# Nanobody interface mutations against a sulfatase-modifying factor enzyme domain-containing protein

Target, sulfatase-modifying factor enzyme domain-containing protein: MSTDLEPPSVGALVVDTQHVTFGEFRAVVGPRWRLRSLSGGAEWEAEPERVRPVDPMERLRAETDRANARSRGERL

Starting nanobody, numbered sequentially rather than by an antibody scheme: EVQLQESGGGLVQAGGSLRLSCAASGSISSIYEAGWYRQAPGKQREVVAVIDDDGNAAYVDSVKGRFTISRDNAKNTVYLQMNSLKPEDTAVYYCNVILGPFGGDDEWGKGTLVTVSS

Backbone model:
Amino acid sequence: MSTDLEPPSVGALVVDTQHVTFGEFRAVVGPRWRLRSLSGGAEWEAEPERVRPVDPMERLRAETDRANARSRGERL
Amino acid sequence: EVQLQESGGGLVQAGGSLRLSCAASGSISSIYEAGWYRQAPGKQREVVAVIDDDGNAAYVDSVKGRFTISRDNAKNTVYLQMNSLKPEDTAVYYCNVILGPFGGDDEWGKGTLVTVSS
């Protein structure tokens, strides 16, 4: 496996293409990346190859989802 | 290290226009993605507009048709043209830039106040 993928910055908004959902990058865990839900603080691990950056429309949606969760006082 | 310099805020009458600028400088080759956000008193910061390195832009519905985000890659500068301003647009406007496809909130300006009087 040839991978020199630099991991995202902590807090970066990404798409997990396997689970078809947004995530916030938290940490590298062995060969995988730990992502956190924008709405509830749940975390999971994703293969780096199945994670991609958000595009402009996705960023708008993800940022809005994150802001709405913070307005409700949900833990992140 | 990247430094952001925001300008263009101020007091304007409803129906008026302002252009915000955000110049990025420092150890930077180019901006990957940039955005304008705003925070009105008592509210959460909200995204307003985003533009990627290809010039693709997206806007929240409340500003679509009135605001235009643009960028000048040669100057590493991002703009927000705000037309037909309304009192509801009153907020501190923040610029954010992302330097790579997986960048986070690495650098934010201090914000520039836009006040729209009725």
């Amino acid at each position: 496996m040839s991978t020199d993928l630099e991991p995202p910055s902590v807090g970066a908004l990404v798409v997990d293409t396997q689970h078809v959902t947004f995530g916030e990058f938290r940490a590298v865990v062995g060969p995988r990346w730990r992502l956190r839900s924008l709405s509830g603080g749940a975390e999971w691990e994703a293969e780096p190859e199945r994670v991609r950056p958000v595009d402009p429309m996705e960023r708008l949606r993800a940022e809005t989802d994150r802001a709405n969760a913070r307005s409700r006082g949900e833990r992140l | 290290e990247v430094q952001l310099q925001e300008s263009g805020g101020g007091l304007v009458q409803a129906g008026g226009s302002l252009r915000l600028s955000c110049a990025a400088s420092g150890s930077i080759s180019s901006i990957y993605e940039a955005g304008w956000y705003r925070q009105a008193p008592g509210k959460q910061r909200e995204v307003v507009a985003v533009i990627d390195d290809d010039g693709n832009a997206a806007y929240v519905d409340s500003v679509k048709g009135r605001f235009t985000i643009s960028r000048d890659n040669a100057k590493n500068t991002v703009y927000l043209q705000m037309n037909s301003l309304k009192p509801e647009d009153t907020a501190v406007y923040y610029c954010n830039v992302i330097l790579g496809p997986f960048g986070g909130d690495d650098e934010w300006g201090k914000g520039t106040l836009v006040t729209v009087s009725s």

All structures and mutation effects described here come from computation, and none has been measured experimentally.

## The CDR3 tip and the CDR2 face

Design 1 introduces P101E and F102S into the binder's CDR3. Pro101 rests against target Pro53, while Phe102 sits among target Pro8, Val14, Trp33, Val51, Arg52 and Pro53 and shares a backbone hydrogen bond with target Ser9. With these mutations, the predicted affinity of the binder for the target falls sharply, and the starting design remains the incumbent, the best so far. No reliable complex emerges, plausibly because serine and glutamate are poor partners for this largely nonpolar patch.

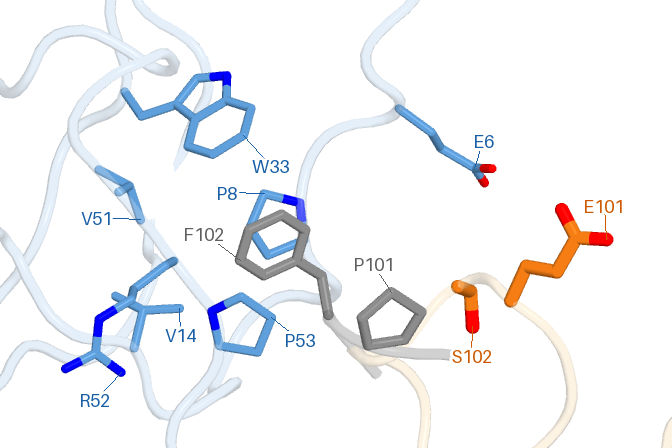
F102S and P101E on the earlier pose near target Pro8, Val14, Trp33 and Pro53, with old side chains gray, new ones orange and target residues blue. Only one of the repeated predictions is pictured each time, with dashes for its possible hydrogen bonds; the text counts only contacts that most of the models share.

Design 2 combines E33Y, V50D and P101F. Binder Glu33, in CDR1, forms a salt bridge with target Arg59; Val50, in CDR2, lies against target Pro56, Arg59 and Leu60; and Pro101 meets target Pro53. Provided all three mutations are present, the binder's hold is predicted to loosen greatly, and they are dropped. The binder cannot be placed with confidence. Burying aspartate beside proline and leucine is a likely cost, though either new aromatic ring could also interfere.

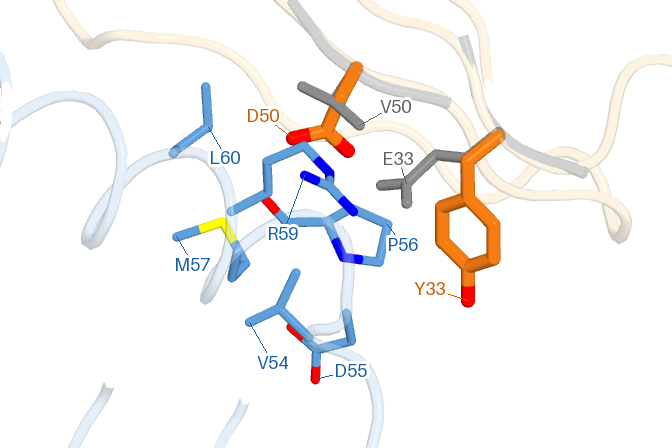
V50D and E33Y on the earlier pose, with target Val54, Pro56, Arg59 and Leu60.

Design 3 makes V50I at the same valine and N56L at a binder asparagine that grazes target Pro56. Here the pair lowers predicted binding steeply, leaving the incumbent in place. There is no dependable model of the new contacts. The space around Val50 may be too tight for an extra carbon, but an effect of the leucine cannot be excluded.

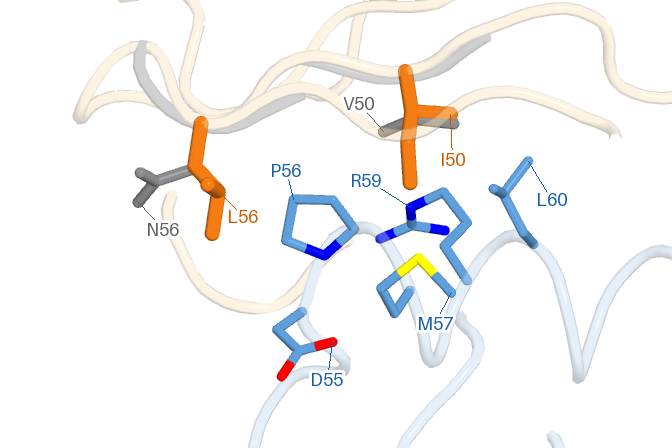
V50I and N56L on the earlier pose, with target Pro56, Met57, Arg59 and Leu60.

## Binder position 33 and the interface margins

Design 4 replaces two binder acids with amides through E33Q and D52Q. Glu33 pairs with target Arg59, and Asp52 leans on target Pro56. With both glutamines, predicted affinity rises substantially, and this design becomes the incumbent. Gln33 lies along target Arg59 and hydrogen bonds both to it and to the backbone of target Val54. Gln52 keeps the proline contact, and binder Ile98 now also meets the arginine. Unlike a carboxylate, an amide can donate as well as accept hydrogen bonds, and it costs less to bury. Either property could explain the gain, which cannot be assigned to one mutation.

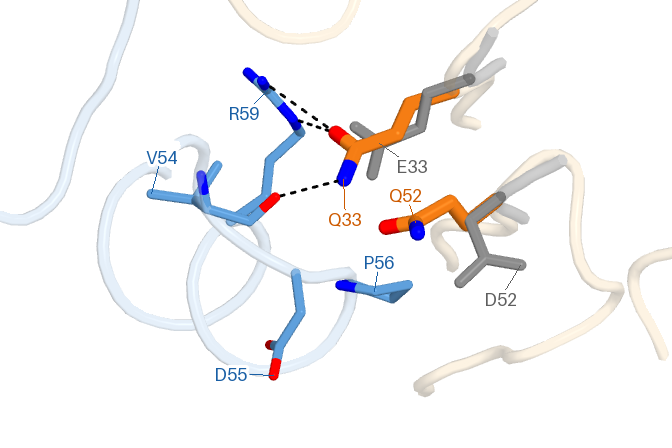
E33Q and D52Q, with target Val54, Asp55, Pro56 and Arg59.

Design 5 adds Y59S and D105L. Binder Tyr59 only brushes target Leu60. Asp105, which initially paired with target Arg66 and sat close to the like charge of target Glu63, now just skims target Ser9. Provided these mutations are present, the binder's grip is expected to stay about the same, so the incumbent stands. Ser59 keeps the faint contact and Leu105 finds no lasting partner, suggesting that neither position contributes much in this background.

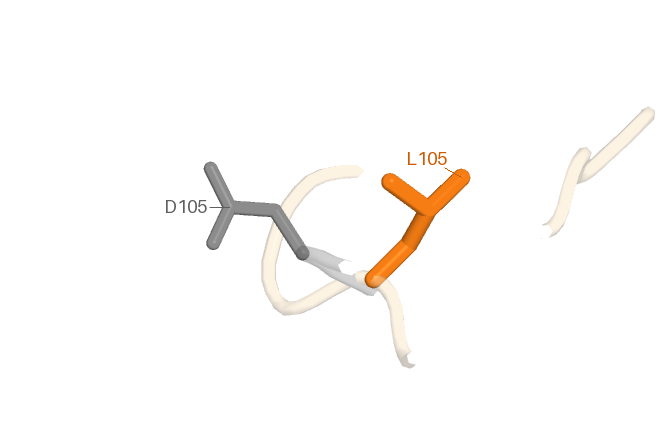
D105L, with no target residue near enough to be drawn.

Design 6 changes the same two peripheral residues with Y59L and D105A. Here the mutations keep predicted binding roughly steady and are not adopted. Leu59 remains at the edge of target Leu60, and Ala105 makes no persistent contact. Such limited engagement probably explains why both sites accept side chains of different sizes.

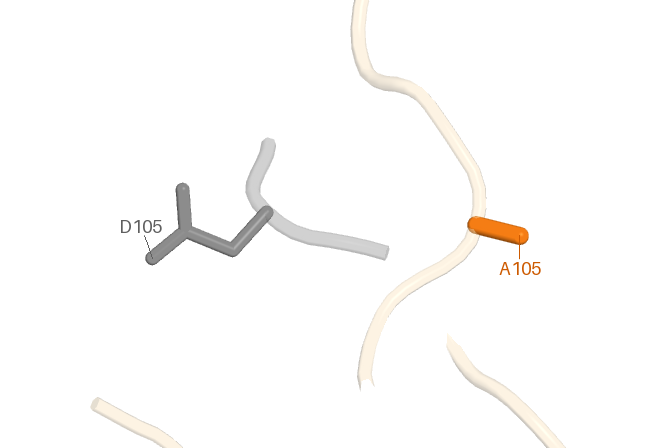
D105A, with the old binder laid onto the new pose and no target residue in drawing range.

Design 7 carries Q33D, Y59L and G104F. Binder Gln33 bonds to target Val54 and Arg59, whereas Tyr59 and Gly104 lightly touch target Leu60 and Ser9, respectively. With this set, computed affinity falls far below the incumbent's, and no credible binding mode is found. Because Y59L is tolerated in design 6, suspicion falls on the other two mutations. Aspartate is shorter than glutamine and lacks its donor group, while phenylalanine may crowd the loop.

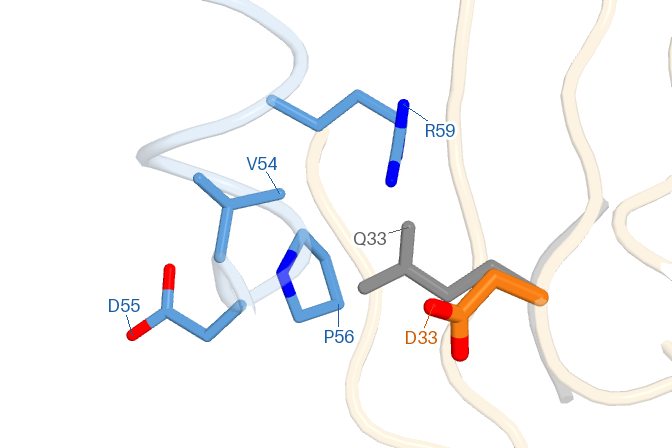
Q33D on the earlier pose, with target Val54, Asp55, Pro56 and Arg59.

Design 8 pairs Q33L, at that hydrogen-bonding glutamine, with G103S, at a binder glycine on the fringe of target Ser9 and Ala12. Provided both are present, the modelled hold loosens, and the incumbent is retained. Leu33 lies against target Pro56 and Arg59 without the glutamine's hydrogen bonds, and Ser103 adds no contact. Binder Tyr32 gains packing with target Pro53 and a hydrogen bond to the Val54 backbone, and binder Tyr37 bonds to target Arg59, but these gains apparently fail to compensate.

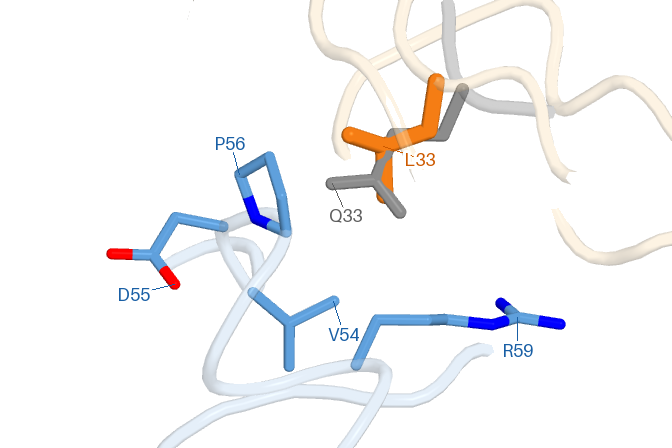
Q33L, with target Val54, Asp55, Pro56 and Arg59.

Design 9 introduces Y32G, I51K and Y59P. All three binder residues make only glancing contacts: Tyr32 with target Pro53 and Val54, Ile51 with target Pro56, and Tyr59 with target Leu60. Here the mutations lower predicted binding severely and are discarded. No convincing complex is obtained, which such minor contacts do not explain. The nanobody's own structure may suffer, since glycine adds flexibility, lysine is costly to bury and proline can disrupt a strand.

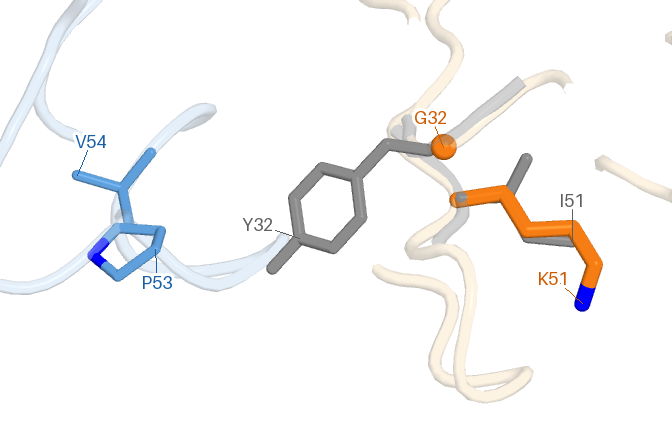
Y32G and I51K on the earlier pose, with target Pro53 and Val54.

## The CDR3 loop and the contacts around target Pro56

Design 10 makes G103K and G104T. Both binder glycines graze target Ser9, and Gly103 also skims target Ala12. With the two new side chains, predicted affinity rises, and the design becomes the incumbent, still carrying E33Q and D52Q. Lys103 forms a salt bridge with target Glu6, and Thr104 settles against target Gly11. Together they appear to extend the interface along a target loop that the glycines hardly use.

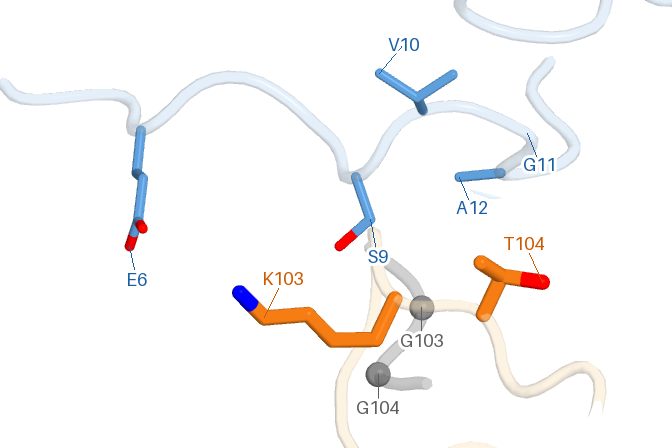
G104T and G103K, with the old binder laid onto the new pose near target Glu6, Ser9, Gly11 and Ala12.

Design 11 combines S30R, Q33L and F102P. Binder Ser30 has no stable target contact, Gln33 bonds to target Val54 and Arg59, and Phe102 fills the pocket around target Trp33. Provided these mutations are present, the hold is predicted to loosen drastically, and none is kept. The binding geometry becomes uncertain. Besides the loss of the amide, proline removes both the aromatic ring and the backbone NH, which may break the pairing with target Ser9.

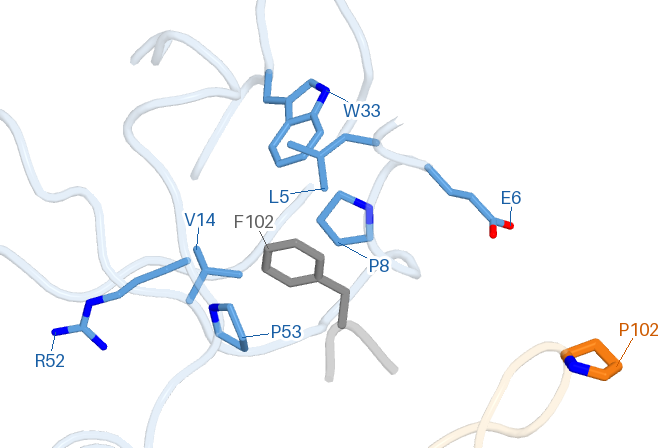
F102P on the earlier pose, with target Pro8, Val14, Trp33 and Pro53.

Design 12 introduces A58T and P101S. Binder Ala58 nestles against target Pro56, Met57 and Leu60, and Pro101 against target Pro53. Here the pair lowers computed binding far below the incumbent's, with no trustworthy placement of the binder. Threonine may be too large or polar for the alanine's niche, and serine may relax a loop shape that proline maintains.

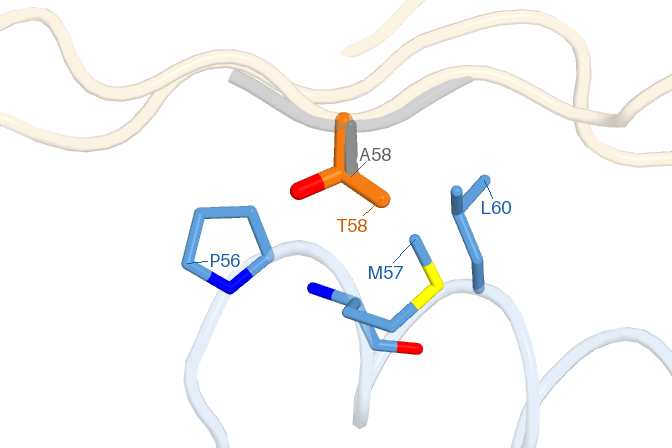
A58T on the earlier pose, with target Pro56, Met57 and Leu60.

Design 13 makes Q52E, where the binder meets target Pro56, and F102E, in the pocket lined by target Pro8, Val14 and Trp33. With the two glutamates, expected affinity falls steeply, and the incumbent stays. No reliable contacts can be assigned. Both mutations bring charge against nonpolar surface, a likely penalty that nearby target Arg52 does not seem to offset.

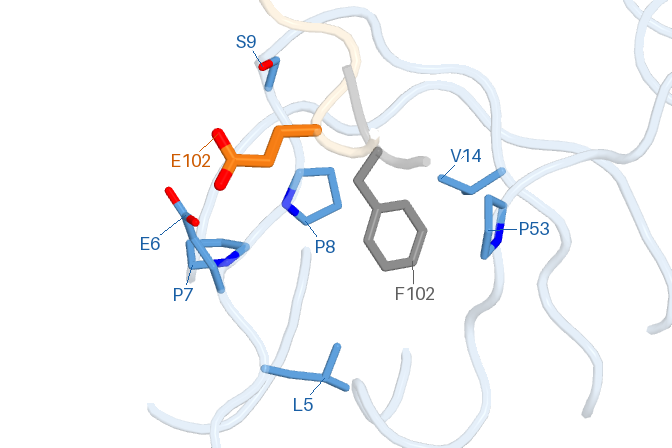
F102E on the earlier pose, with target Glu6, Pro8, Val14 and Pro53.

Design 14 couples F102M, in the same pocket, with T104W, at the binder threonine that rests on target Gly11. Provided both are present, the modelled grip weakens greatly, and the pair is set aside. No well-defined complex results. Methionine is hydrophobic but may not replace a flat, rigid ring; alternatively, tryptophan may be too bulky for the neighboring site.

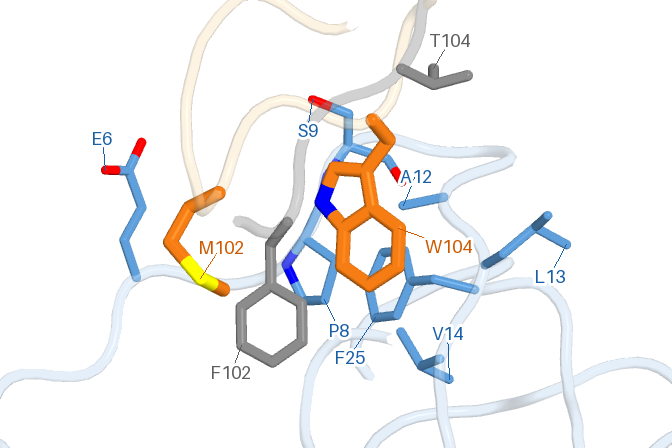
T104W and F102M on the earlier pose, with target Pro8, Ala12, Leu13, Val14 and Phe25.

Design 15 carries N56S, Y59W and F102K. In the incumbent, Asn56 lies against target Pro56, Tyr59 brushes target Leu60, and Phe102 occupies its pocket. Here the mutations lower predicted binding sharply and are not carried forward. The binder again lacks a dependable position. A charged lysine in the nonpolar pocket is the likeliest cause, although the two CDR2 changes may contribute.

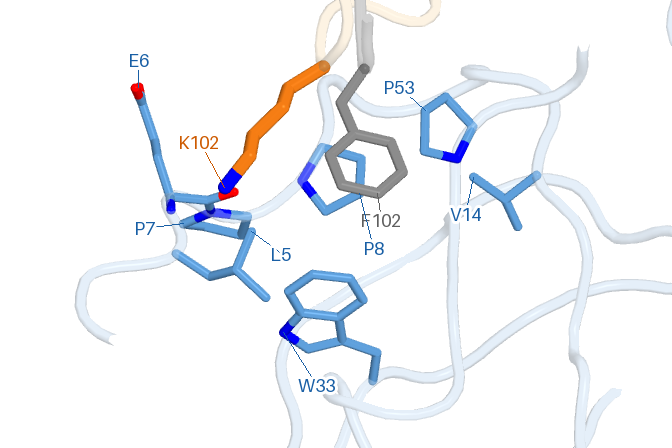
F102K on the earlier pose, with target Glu6, Pro8, Val14 and Trp33.

## The CDR3 flank and the central contacts

Design 16 makes Y59S, D105L and D106S. Binder Tyr59 lightly touches target Leu60, and neither aspartate has a steady target partner in the incumbent. With these three mutations, predicted affinity rises, and the design takes over as incumbent. Ser59 still skims target Leu60, Leu105 just reaches target Glu63, and Ser106 has no lasting contact. Elsewhere, binder Gln44 gains a hydrogen bond to the backbone of target Ala67, and Thr104 extends to target Ala12.

Removing negative charge may ease the approach to target Glu63 and let the binder settle more closely. Y59S and D105L have little effect in design 5, but that background lacks Lys103 and Thr104, so the comparison does not isolate D106S.

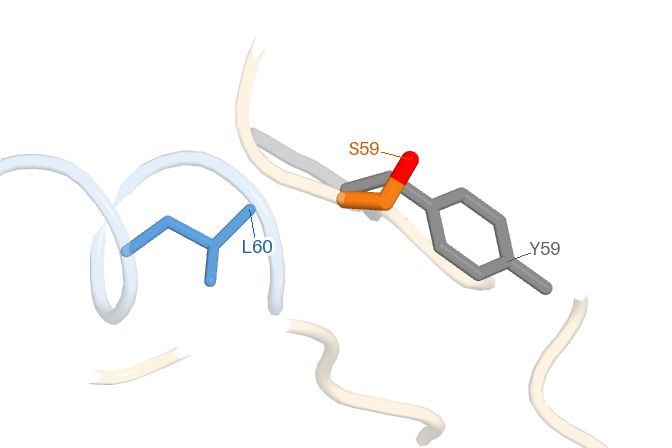
Y59S, with target Leu60.

Design 17 introduces Q33L and K103S. Binder Gln33 hydrogen bonds to target Val54 and Arg59, and Lys103 pairs with target Glu6. Provided both mutations are present, the hold is expected to loosen greatly, and the incumbent remains. Leu33 contacts target Arg59 and Leu60, while Ser103 has no stable partner. Binder Gln44 also loses its bond to target Ala67, and Val50 its contact with target Arg59. Giving up polar links at two separate sites probably unsettles the wider interface.

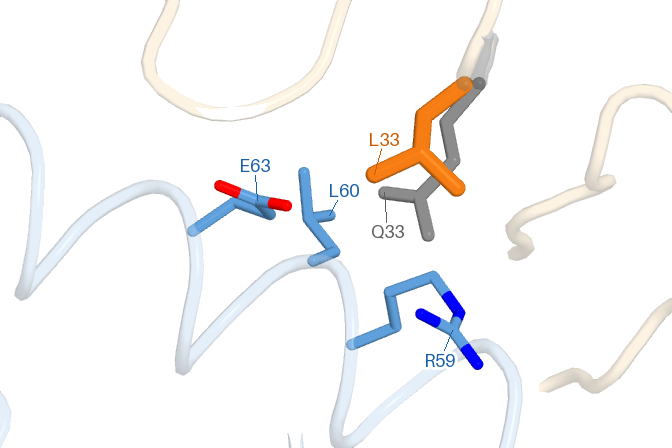
Q33L, with the old binder laid onto the new pose near target Arg59, Leu60 and Glu63.

Design 18 pairs F102S with L105W. Binder Phe102 fills the pocket around target Trp33, and Leu105 grazes target Glu63. Here the mutations lower predicted binding severely and are rejected. The complex cannot be modelled reliably. As in design 1, serine would leave the pocket largely empty, although the added tryptophan may also matter.

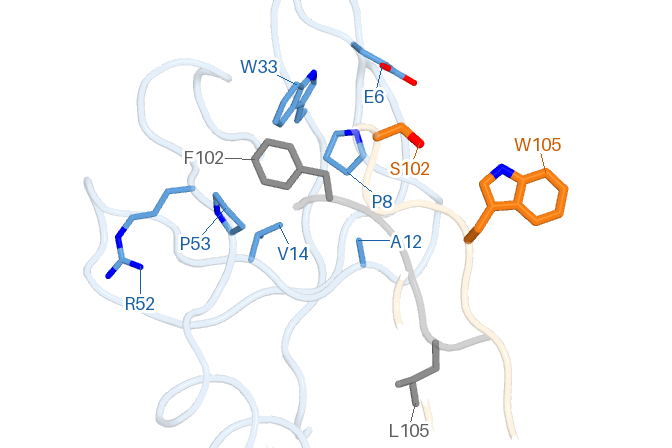
F102S and L105W on the earlier pose, with target Pro8, Val14, Trp33 and Pro53.

## The whole interface

Design 16 is the best overall and is predicted to bind far better than the start, with a confidently modelled interface. It carries E33Q, D52Q, Y59S, G103K, G104T, D105L and D106S.

Final sequence: EVQLQESGGGLVQAGGSLRLSCAASGSISSIYQAGWYRQAPGKQREVVAVIQDDGNAASVDSVKGRFTISRDNAKNTVYLQMNSLKPEDTAVYYCNVILGPFKTLSEWGKGTLVTVSS

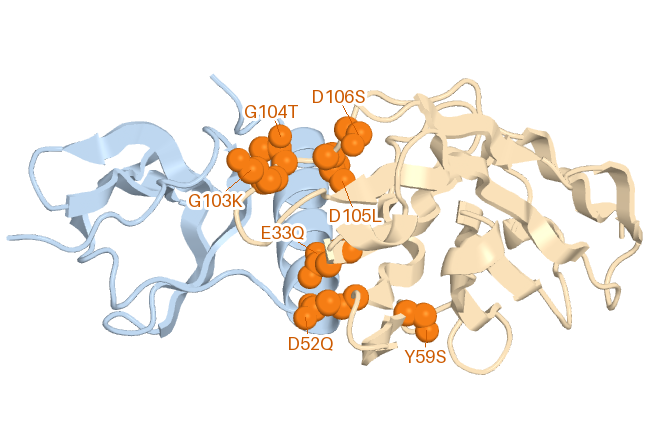
The final complex, with the target pale blue, the binder pale orange and side chains that differ from the start as orange spheres.

The predictions favor a binder that engages two main target regions. The first is the pocket around target Pro8, Val14, Trp33 and Pro53, which takes binder Phe102, supported by Pro101 and a backbone hydrogen bond to target Ser9. Every design that replaces either binder residue fares far worse, although each includes other mutations. Next to the pocket, lysine at binder position 103 and threonine at 104 are favored as a pair, reaching target Glu6, Gly11 and Ala12.

The second is the helical surface beginning at target Pro56. Here the predictions favor neutral amides, with binder Gln33 linking the target's Val54 backbone to Arg59, and binder Gln52 and Asn56 against the proline. The binder's compact, nonpolar Val47, Val50 and Ala58 cover target Leu60, while its framework residues Tyr37 and Gln44 hydrogen bond to target Glu63 and Ala67, respectively.

Binder positions 59 and 105 accept several side chains, and the best design has uncharged residues at 105 and 106. The predictions argue against charge on the nonpolar patches, added bulk at binder positions 50 and 58, loss of the amide at 33 or the ring at 102, and mutations likely to disturb the nanobody's fold.